Engineer: Which surface does this nanobody cover on its target, a bacterial HTH tetR-type domain-containing protein?

Target sequence: MAVTGKQEKTKYKLAESVKECMKTAPVDKITVKNIVESCGVTRQTFYRNFLDKYDLINWYFDKLVLQSFEQIGMGHTVGESLTRKFEFILNEKVFFTEAFRSDDRNSLKEHDFELILQFYTDLIAKKTSQPLGQELQFLLEMYCQGSVYMTVKWVLGGMKDTPREMSDKLVEAMPPKLAEVFGKLKLL

Starting nanobody: QVQLVETGGGLVQPGGSLRLSCTASGFTFYIYQMNWVRQAPGKGLEWLSGISGLVDAIYYADSVKGRFTISRDNAKNTLYLQMNSLQPDDTAVYFCARENPRRGYGSYDYWGQGTQVTVSS

Predicted structure:
């Protein structure tokens, strides 16, 4: 669950700049020089905030995903949080399309998987006051990998399903024992 | 390359306090749960405390609850352990460790080198 409060204005400025660059070039052709010139900061400022352009892309991705899950367990279900995630992705169509199209270099898919797996792991542990058991860990890993794969397929296929349609399909695809755990935690 | 570096250990009298720091590099710090684990002389590893990066969750072993406070500063990639009311039984090497649930429940995939805390009467 994302924590509200701290403003990271320079990081968001850099994120807006990389999104502008993505309108005219694939990620592989975008340089740190392009990014900093687009928003009027120095390369030193860039490297003070990020290791490279892929670190910036992953950071912005994480902010959008964590924002979409901000209210899970506080009135929002997994389905409602997934719908918000897909709405944010649809509203950032150029960013996600270009990021996933060039993903083989920094594995945004693997980054997405690690973020979501860790998020659900932490959430379940918090709500049960117990770490995940091995069986649940296996199911969650399988589900998160499949969810990421289908999300990338949806993005690169032109986002033809609506956000709600994507969310409904992913919730229905949940393994029964995982769905039972989320149900007991009032997250379905 | 993942690195975890602990600092802040030392010699302290019973009832005293120390603050340990662990600086992380080479990975996306805010994603991972971070933990403090200690090893007293001639003993096994003892988990002390953990803090999530993604949800508001903090955990303590009963042996340190009320005396130790874990915190993190994600902007500085740093994990902290404030230790109060230290007793001779707290003498140990203190490690920070990164949790990765894909390596099994309670598994830590990267460790610091440790920092010595000595509480002597």
């Amino acid at each position: 669950m994302a924590v509200t409060g701290k403003q990271e204005k320079t990081k968001y400025k850099l994120a807006e700049s990389v999104k502008e660059c993505m309108k005219t070039a694939p990620v592989d052709k975008i340089t740190v020089k392009n990014i900093v010139e687009s928003c009027g900061v120095t390369r030193q400022t860039f490297y003070r905030n990020f290791l490279d352009k892929y670190d910036l892309i992953n950071w912005y991705f994480d902010k959008l995903v964590l924002q979409s899950f901000e209210q899970i367990g506080m009135g929002h279900t997994v389905g409602e949080s997934l719908t918000r995630k897909f709405e944010f992705i649809l509203n950032e169509k150029v960013f996600f399309t270009e990021a996933f199209r060039s993903d083989d270099r920094n594995s945004l898919k693997e980054h997405d998987f690690e973020l979501i797996l860790q998020f659900y792991t932490d959430l379940i542990a918090k709500k049960t006051s117990q770490p995940l058991g091995q069986e649940l860990q296996f199911l969650l890993e399988m589900y998160c990998q499949g969810s990421v794969y289908m999300t990338v397929k949806w993005v690169l296929g032109g986002m033809k399903d609506t956000p709600r349609e994507m969310s409904d399909k992913l919730v229905e695809a949940m393994p029964p024992k995982l769905a039972e755990v989320f149900g007991k935690l009032k997250l379905l | 390359q993942v690195q975890l570096v602990e600092t802040g250990g030392g010699l302290v009298q019973p009832g005293g306090s120390l603050r340990l720091s662990c600086t992380a590099s080479g990975f996306t710090f805010y994603i991972y749960q971070m933990n403090w684990v200690r090893q007293a002389p001639g003993k096994g590893l003892e988990w002390l405390s953990g803090i999530s990066g993604l949800v508001d969750a903090i955990y303590y072993a009963d042996s340190v609850k009320g005396r130790f406070t874990i915190s993190r500063d994600n902007a500085k990639n740093t994990l902290y352990l404030q230790m109060n009311s230290l007793q001779p039984d707290d003498t140990a090497v203190y490690f920070c460790a990164r949790e990765n649930p894909r390596r099994g429940y309670g598994s830590y995939d990267y460790w610091g080198q440790g920092t010595q805390v000595t509480v002597s009467s």

Analyst: A mostly helical face, where acidic target residues such as E114 and D122 accompany hydrophobic ones such as L115 and F119. Numbering is sequential along each chain, not an antibody scheme, and "position" always refers to the binder. Every structure and outcome here is computed, not measured in an assay.

Engineer: Do Y to H at position 32, D to W at 56, E to Q at 99 and R to D at 102 strengthen its hold?

Analyst: No, predicted binding gets far weaker. In the starting binder, Y32 hydrogen-bonds to target E114, and R102 forms salt bridges with target E110 and E114. The mutant cannot be placed reliably, but an aspartate facing those acids is a plausible problem.

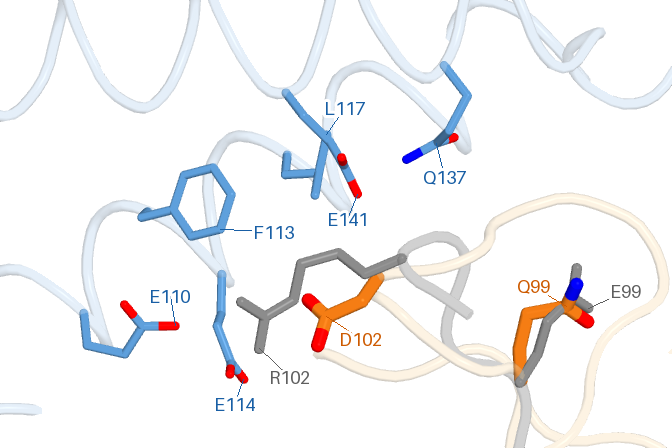
R to D at position 102 and E to Q at 99, overlaid on the earlier pose, with old side chains gray, new ones orange and target residues including E110 and E114 blue. The close-ups each come from a single predicted structure, whose polar contacts are dashed; only those that persist from model to model count as bonds in the text.

Engineer: Is a mutant with T to K at position 28, S to K at 52, L to W at 54 and R to N at 102 predicted to bind more strongly?

Analyst: No, far more weakly, with no dependable predicted arrangement. Binder S52 originally hydrogen-bonds to target D122, while position 54 nestles against target L66, L115, Q118 and F119. Larger residues may not fit there, and position 102 also loses its charge.

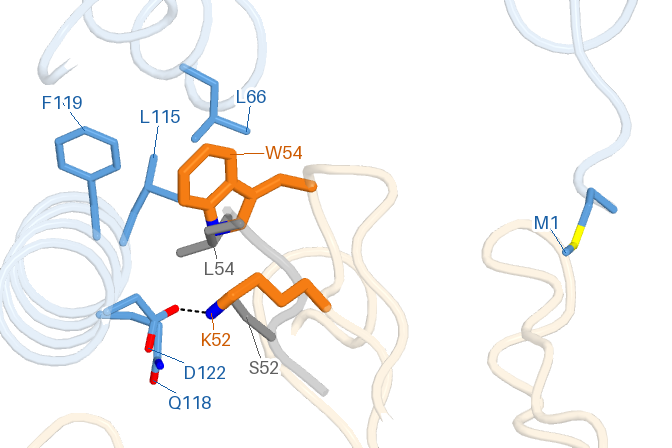
L to W at position 54 and S to K at 52, with target L66, F119 and D122.

Engineer: Suppose we swap Y to P at position 30, L to R at 54, D to F at 56 and Y to L at 105. An upgrade?

Analyst: No, a large predicted downgrade, and the new contacts are uncertain. Proline cannot reproduce binder Y30's ring packing against target W59 or its side-chain hydrogen bonding, and arginine would bring charge into a largely hydrophobic patch.

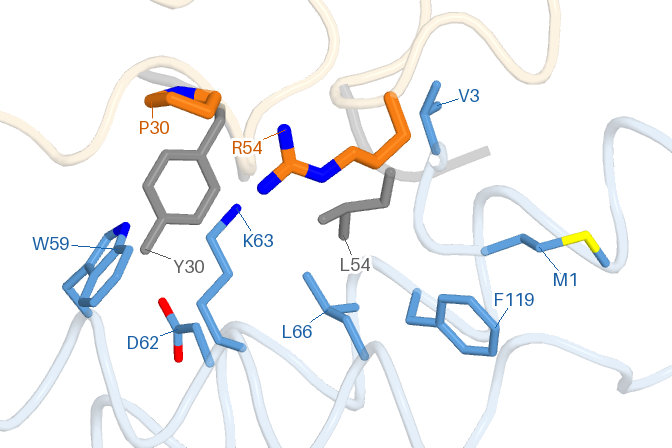
L to R at position 54 and Y to P at 30, overlaid on the earlier pose beside target W59, D62 and L66.

Engineer: Do Y to K at position 32, V to Y at 55, A to I at 57 and P to T at 101 cost us anything?

Analyst: Yes, predicted binding drops. The lysine gains a salt bridge to target E114, the tyrosine and isoleucine touch more of the helix, and the threonine hydrogen-bonds to target Q118. But position 101 loses its backbone bond to target Q137, and binder S52 lets go of target D122. Added bulk may displace CDR2.

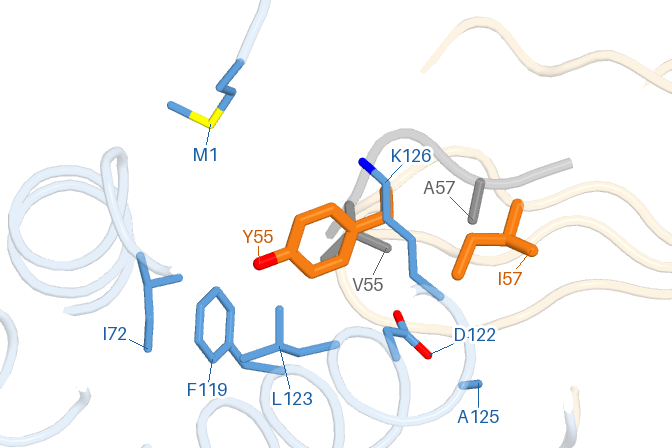
V to Y at position 55 and A to I at 57, with target F119, D122 and K126.

Engineer: What is the expected effect of Y to H at position 32 with V to F at 55?

Analyst: It is expected to diminish binding. The histidine lacks the old hydrogen bond to target E114. The phenylalanine reaches target K126, but binder S52 and D56 lose their hydrogen bonds, again suggesting that a ring at position 55 unsettles the loop.

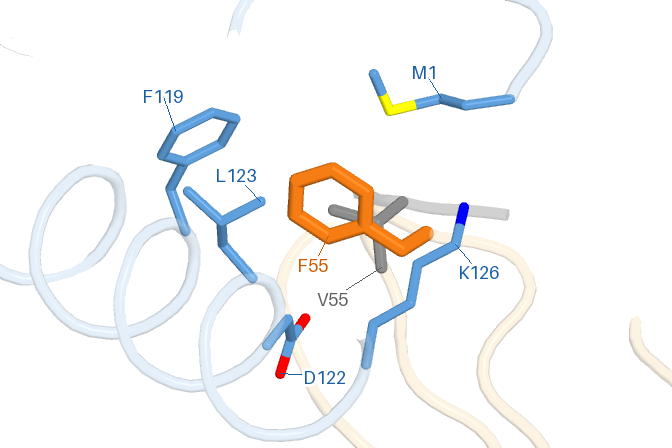
V to F at position 55, with target F119, L123 and K126.

Engineer: Do L to I at position 54 and V to Y at 55 tighten the grip?

Analyst: No, modelled binding gets much weaker, and no convincing complex emerges. Both original side chains lie against target F119. Isoleucine branches closer to the backbone and tyrosine is bulky, so shape may matter as much as hydrophobicity.

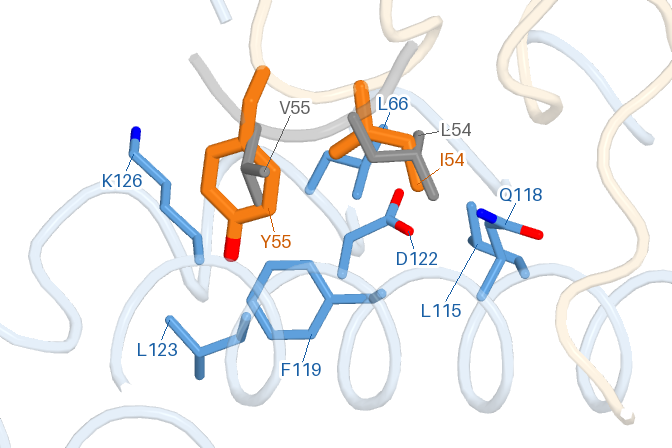
L to I at position 54 and V to Y at 55, with target L115, F119 and L123.

Engineer: Does the mutant with A to W at position 57 and Y to E at 59 bind more strongly?

Analyst: No, it is predicted to bind far more weakly, with its placement unresolved. The small alanine rests on target K126, where tryptophan may be crowded. The tyrosine only grazes target D122, but a glutamate could repel it.

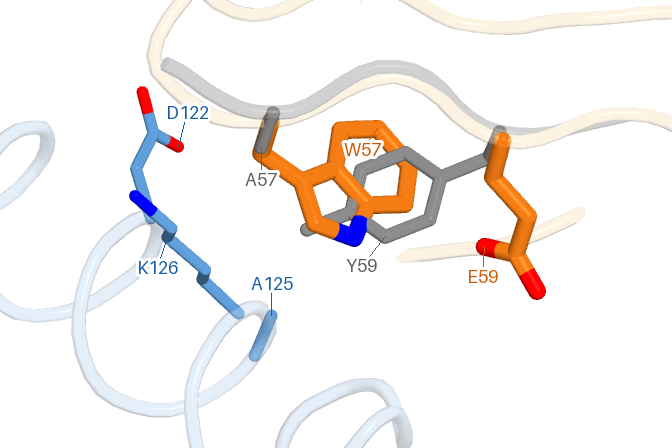
Y to E at position 59 and A to W at 57, overlaid on the earlier pose near target D122, A125 and K126.

Engineer: Would Y to N at position 30 with R to D at 102 be an upgrade?

Analyst: No, a steep predicted downgrade, without a trustworthy structure. It removes the ring that contacts target W59 and D62 and reverses the charge facing target E110 and E114. Either could be responsible.

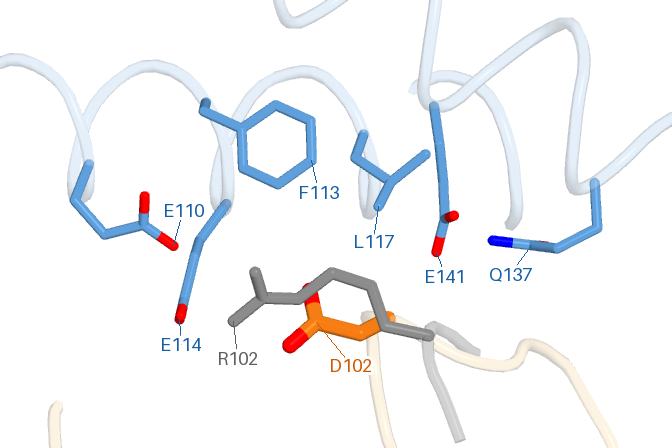
R to D at position 102, overlaid on the earlier pose near target E110, E114 and E141.

Engineer: Is there a cost to Y to N at position 32, Q to S at 33, S to A at 52 and R to Y at 102?

Analyst: Yes, a heavy predicted loss, leaving the binding geometry uncertain. Alanine lacks serine's hydroxyl for target D122, and tyrosine cannot replace arginine's salt bridges, so the target's acids probably go short of partners.

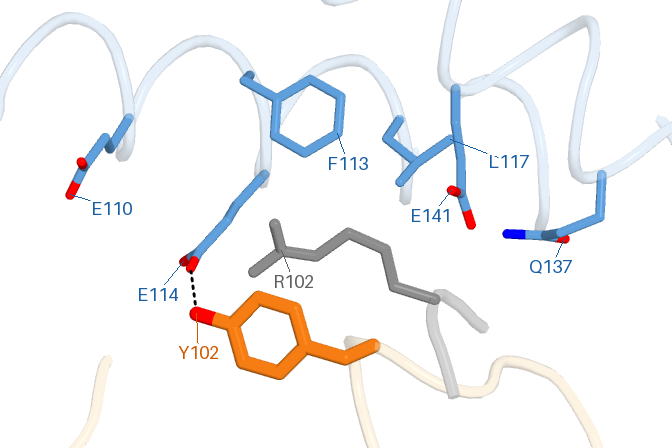
R to Y at position 102, with target E110, F113 and E114.

Engineer: What should I expect from Q to E at position 33 with Y to F at 105?

Analyst: Sharply diminished predicted binding, with no reliable placement. Binder Q33 sits at the edge of target Q118 and D122, where an acid could be repelled. Phenylalanine retains the ring that lay on target P131, making it the less obvious suspect.

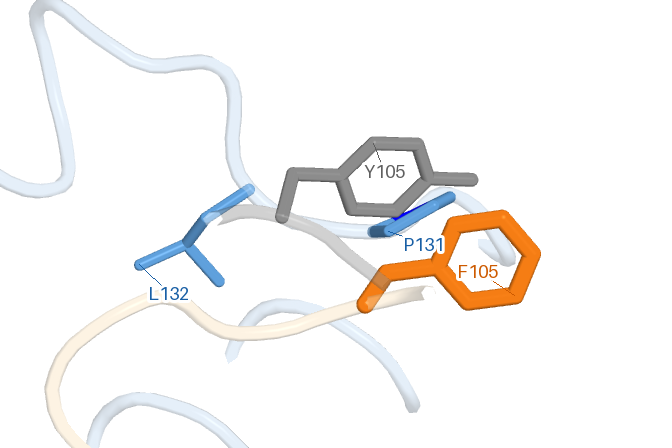
Y to F at position 105, overlaid on the earlier pose beside target P131 and L132.

Engineer: Do Q to I at position 33, L to V at 54, P to T at 101 and Y to F at 105 strengthen binding?

Analyst: No, computed binding gets far weaker. Valine may be too short to fill leucine's place against target L66 and F119, but without a credible structure the mutations cannot be untangled.

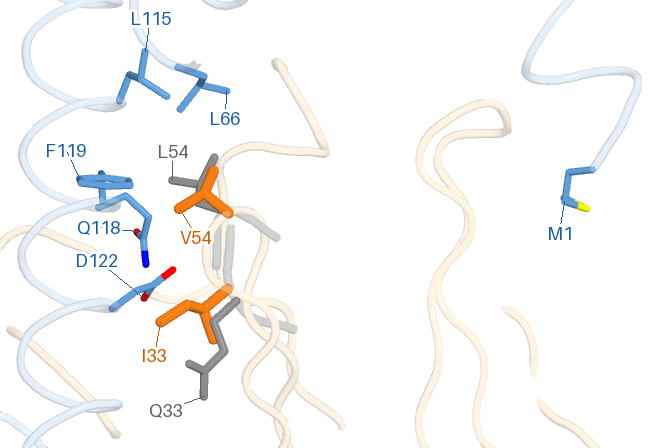
L to V at position 54 and Q to I at 33, with target L66, Q118 and F119.

Engineer: Is binding predicted to be stronger with Q to E at position 33, G to S at 53, A to V at 57 and Y to F at 105?

Analyst: No, it is predicted to be far weaker. Positions 57 and 105 keep their contacts with target K126 and P131, and the serine makes no lasting contact. The glutamate lies close to target D122, which supports charge repulsion as an explanation.

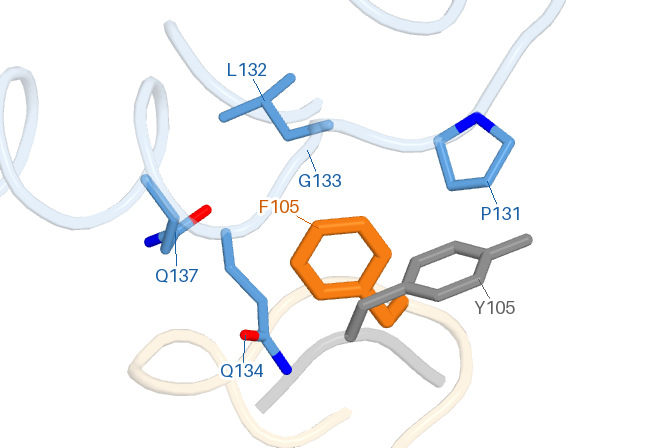
Y to F at position 105, with target P131, L132 and Q134.

Engineer: Suppose we take Y to H at position 30 and Y to K at 59. An upgrade?

Analyst: No, a predicted downgrade. Histidine keeps the hydrogen bond to target D62 but loses the packing against target W59, and lysine gives up position 59's light contacts. The larger ring at position 30 may matter.

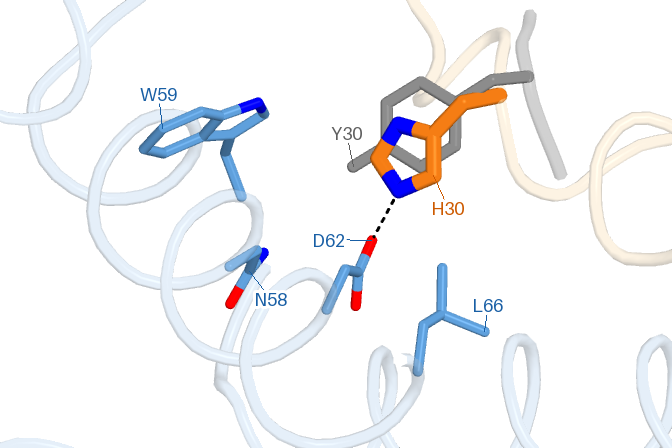
Y to H at position 30, with target W59 and D62.

Engineer: Do S to N at position 52 and Y to G at 105 cost anything?

Analyst: Yes, much of the predicted binding is lost, along with any clear docking position. Glycine leaves no side chain to cover target P131, and asparagine may fit target D122 less well than serine.

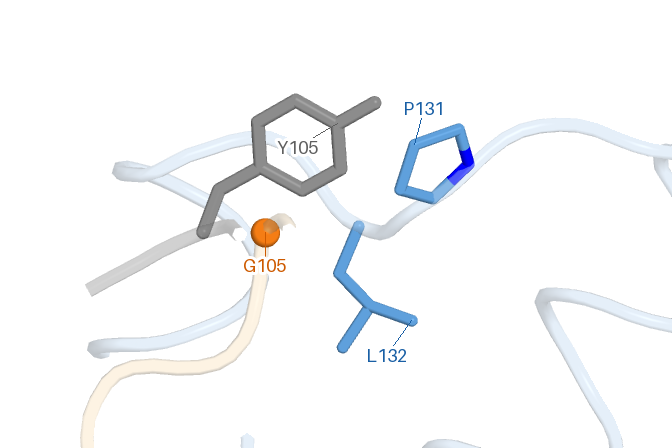
Y to G at position 105, overlaid on the earlier pose near target P131 and L132.

Engineer: Briefly, what is the expected effect of G to S at position 53 with E to L at 99?

Analyst: It is expected to enhance binding, so this replaces the start as the best design so far. The serine has no stable contact, and the leucine only brushes target Q118 and D122. The backbone bond to target K126 moves from binder D56 to V55. These contacts explain little, though removing an acid near target D122 may help.

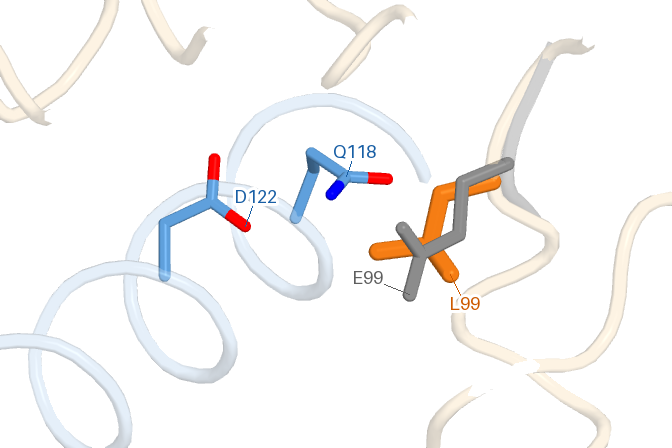
E to L at position 99, with target Q118 and D122.

Engineer: On that design, do Y to R at position 32, N to D at 100, P to I at 101 and Y to F at 105 strengthen the hold?

Analyst: Yes, predicted binding strengthens, and all four carry forward. The arginine turns a hydrogen bond with target E114 into a salt bridge and also bonds to target Q118. The isoleucine keeps proline's contacts and adds target E114. The aspartate has no consistent contact, and the phenylalanine stays on target P131. Positions 32 and 101 are plausible contributors, though neither is isolated.

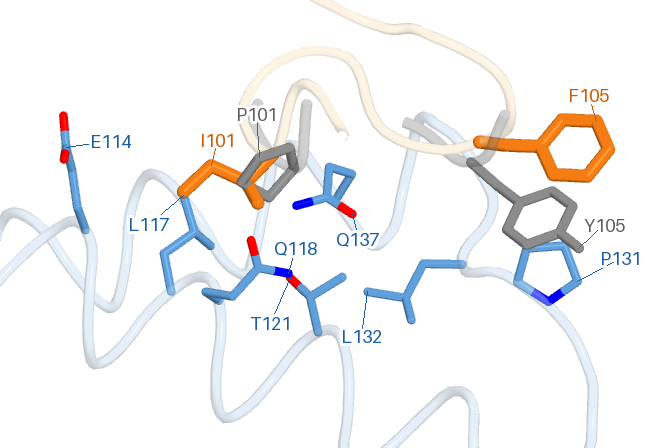
P to I at position 101 and Y to F at 105, with target E114, L117 and P131.

Engineer: Does a mutant with R to Y at position 32 and L to K at 99 bind more strongly than the best design so far?

Analyst: No, it appears weaker in the prediction. Tyrosine hydrogen-bonds to target E114 but gives up the salt bridge and the bond to target Q118. That suggests the arginine is useful, although the lysine, still only skimming target Q118, could share the blame.

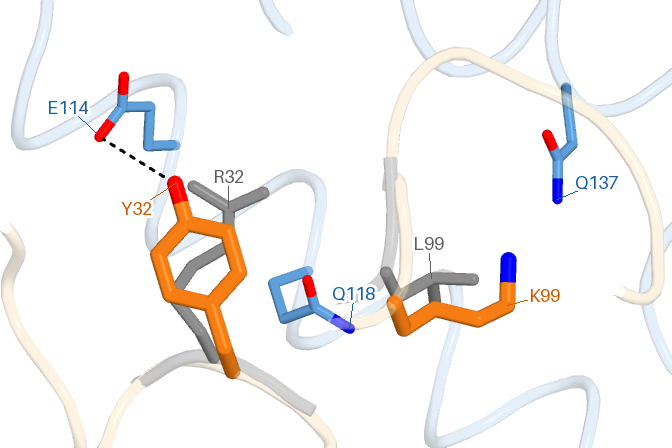
R to Y at position 32 and L to K at 99, with target E114 and Q118.

Engineer: Would S to H at position 52 and G to Y at 104 upgrade the best design so far?

Analyst: No, they are a large predicted downgrade. Histidine keeps the contacts with target D122 and tyrosine gains packing against target Q134, while binder R32 loses its bond to target Q118. The contacts do not account for so large a drop.

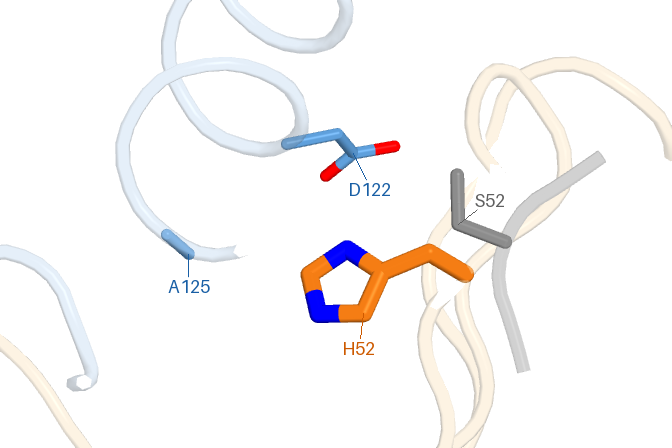
S to H at position 52, with target D122 and A125.

Engineer: Which design is best overall?

Analyst: The one combining Y to R at position 32, G to S at 53, E to L at 99, N to D at 100, P to I at 101 and Y to F at 105. It is predicted to bind far better than the start, with a confidently modelled interface.

Its sequence: QVQLVETGGGLVQPGGSLRLSCTASGFTFYIRQMNWVRQAPGKGLEWLSGISSLVDAIYYADSVKGRFTISRDNAKNTLYLQMNSLQPDDTAVYFCARLDIRRGFGSYDYWGQGTQVTVSS

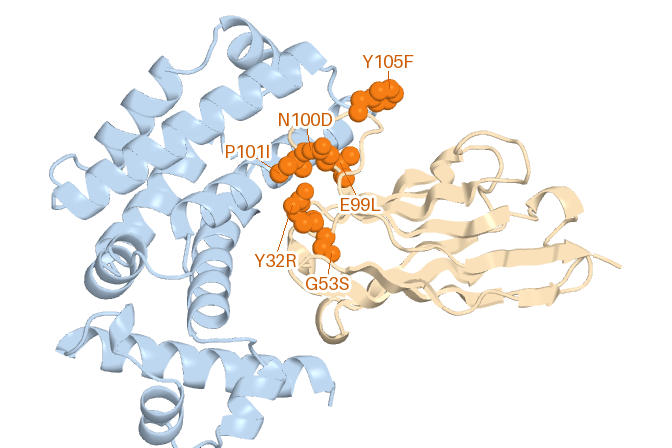
The final complex, with the target pale blue, the binder pale orange and side chains that differ from the start as orange spheres.

Engineer: So what does this target want from a binder?

Analyst: The predictions favor positive charge facing its acids: arginine at position 32 for target E114, and at 102 for target E110 and E141, its partners in the final complex. They favor a compact CDR2, with serine at 52 for target D122, leucine at 54 and valine at 55 around target F119, and alanine at 57. Tyrosine at 30 covers target W59 and D62, isoleucine at 101 meets target L117, and an aromatic ring at 105 rests on target P131.

Because the mutations come in groups, each preference is an inference. The predictions argue against acids at positions 33 and 102, extra bulk at 52, 55 and 57, and reshaping the leucine at 54. A larger side chain can add contacts while its neighbors lose theirs.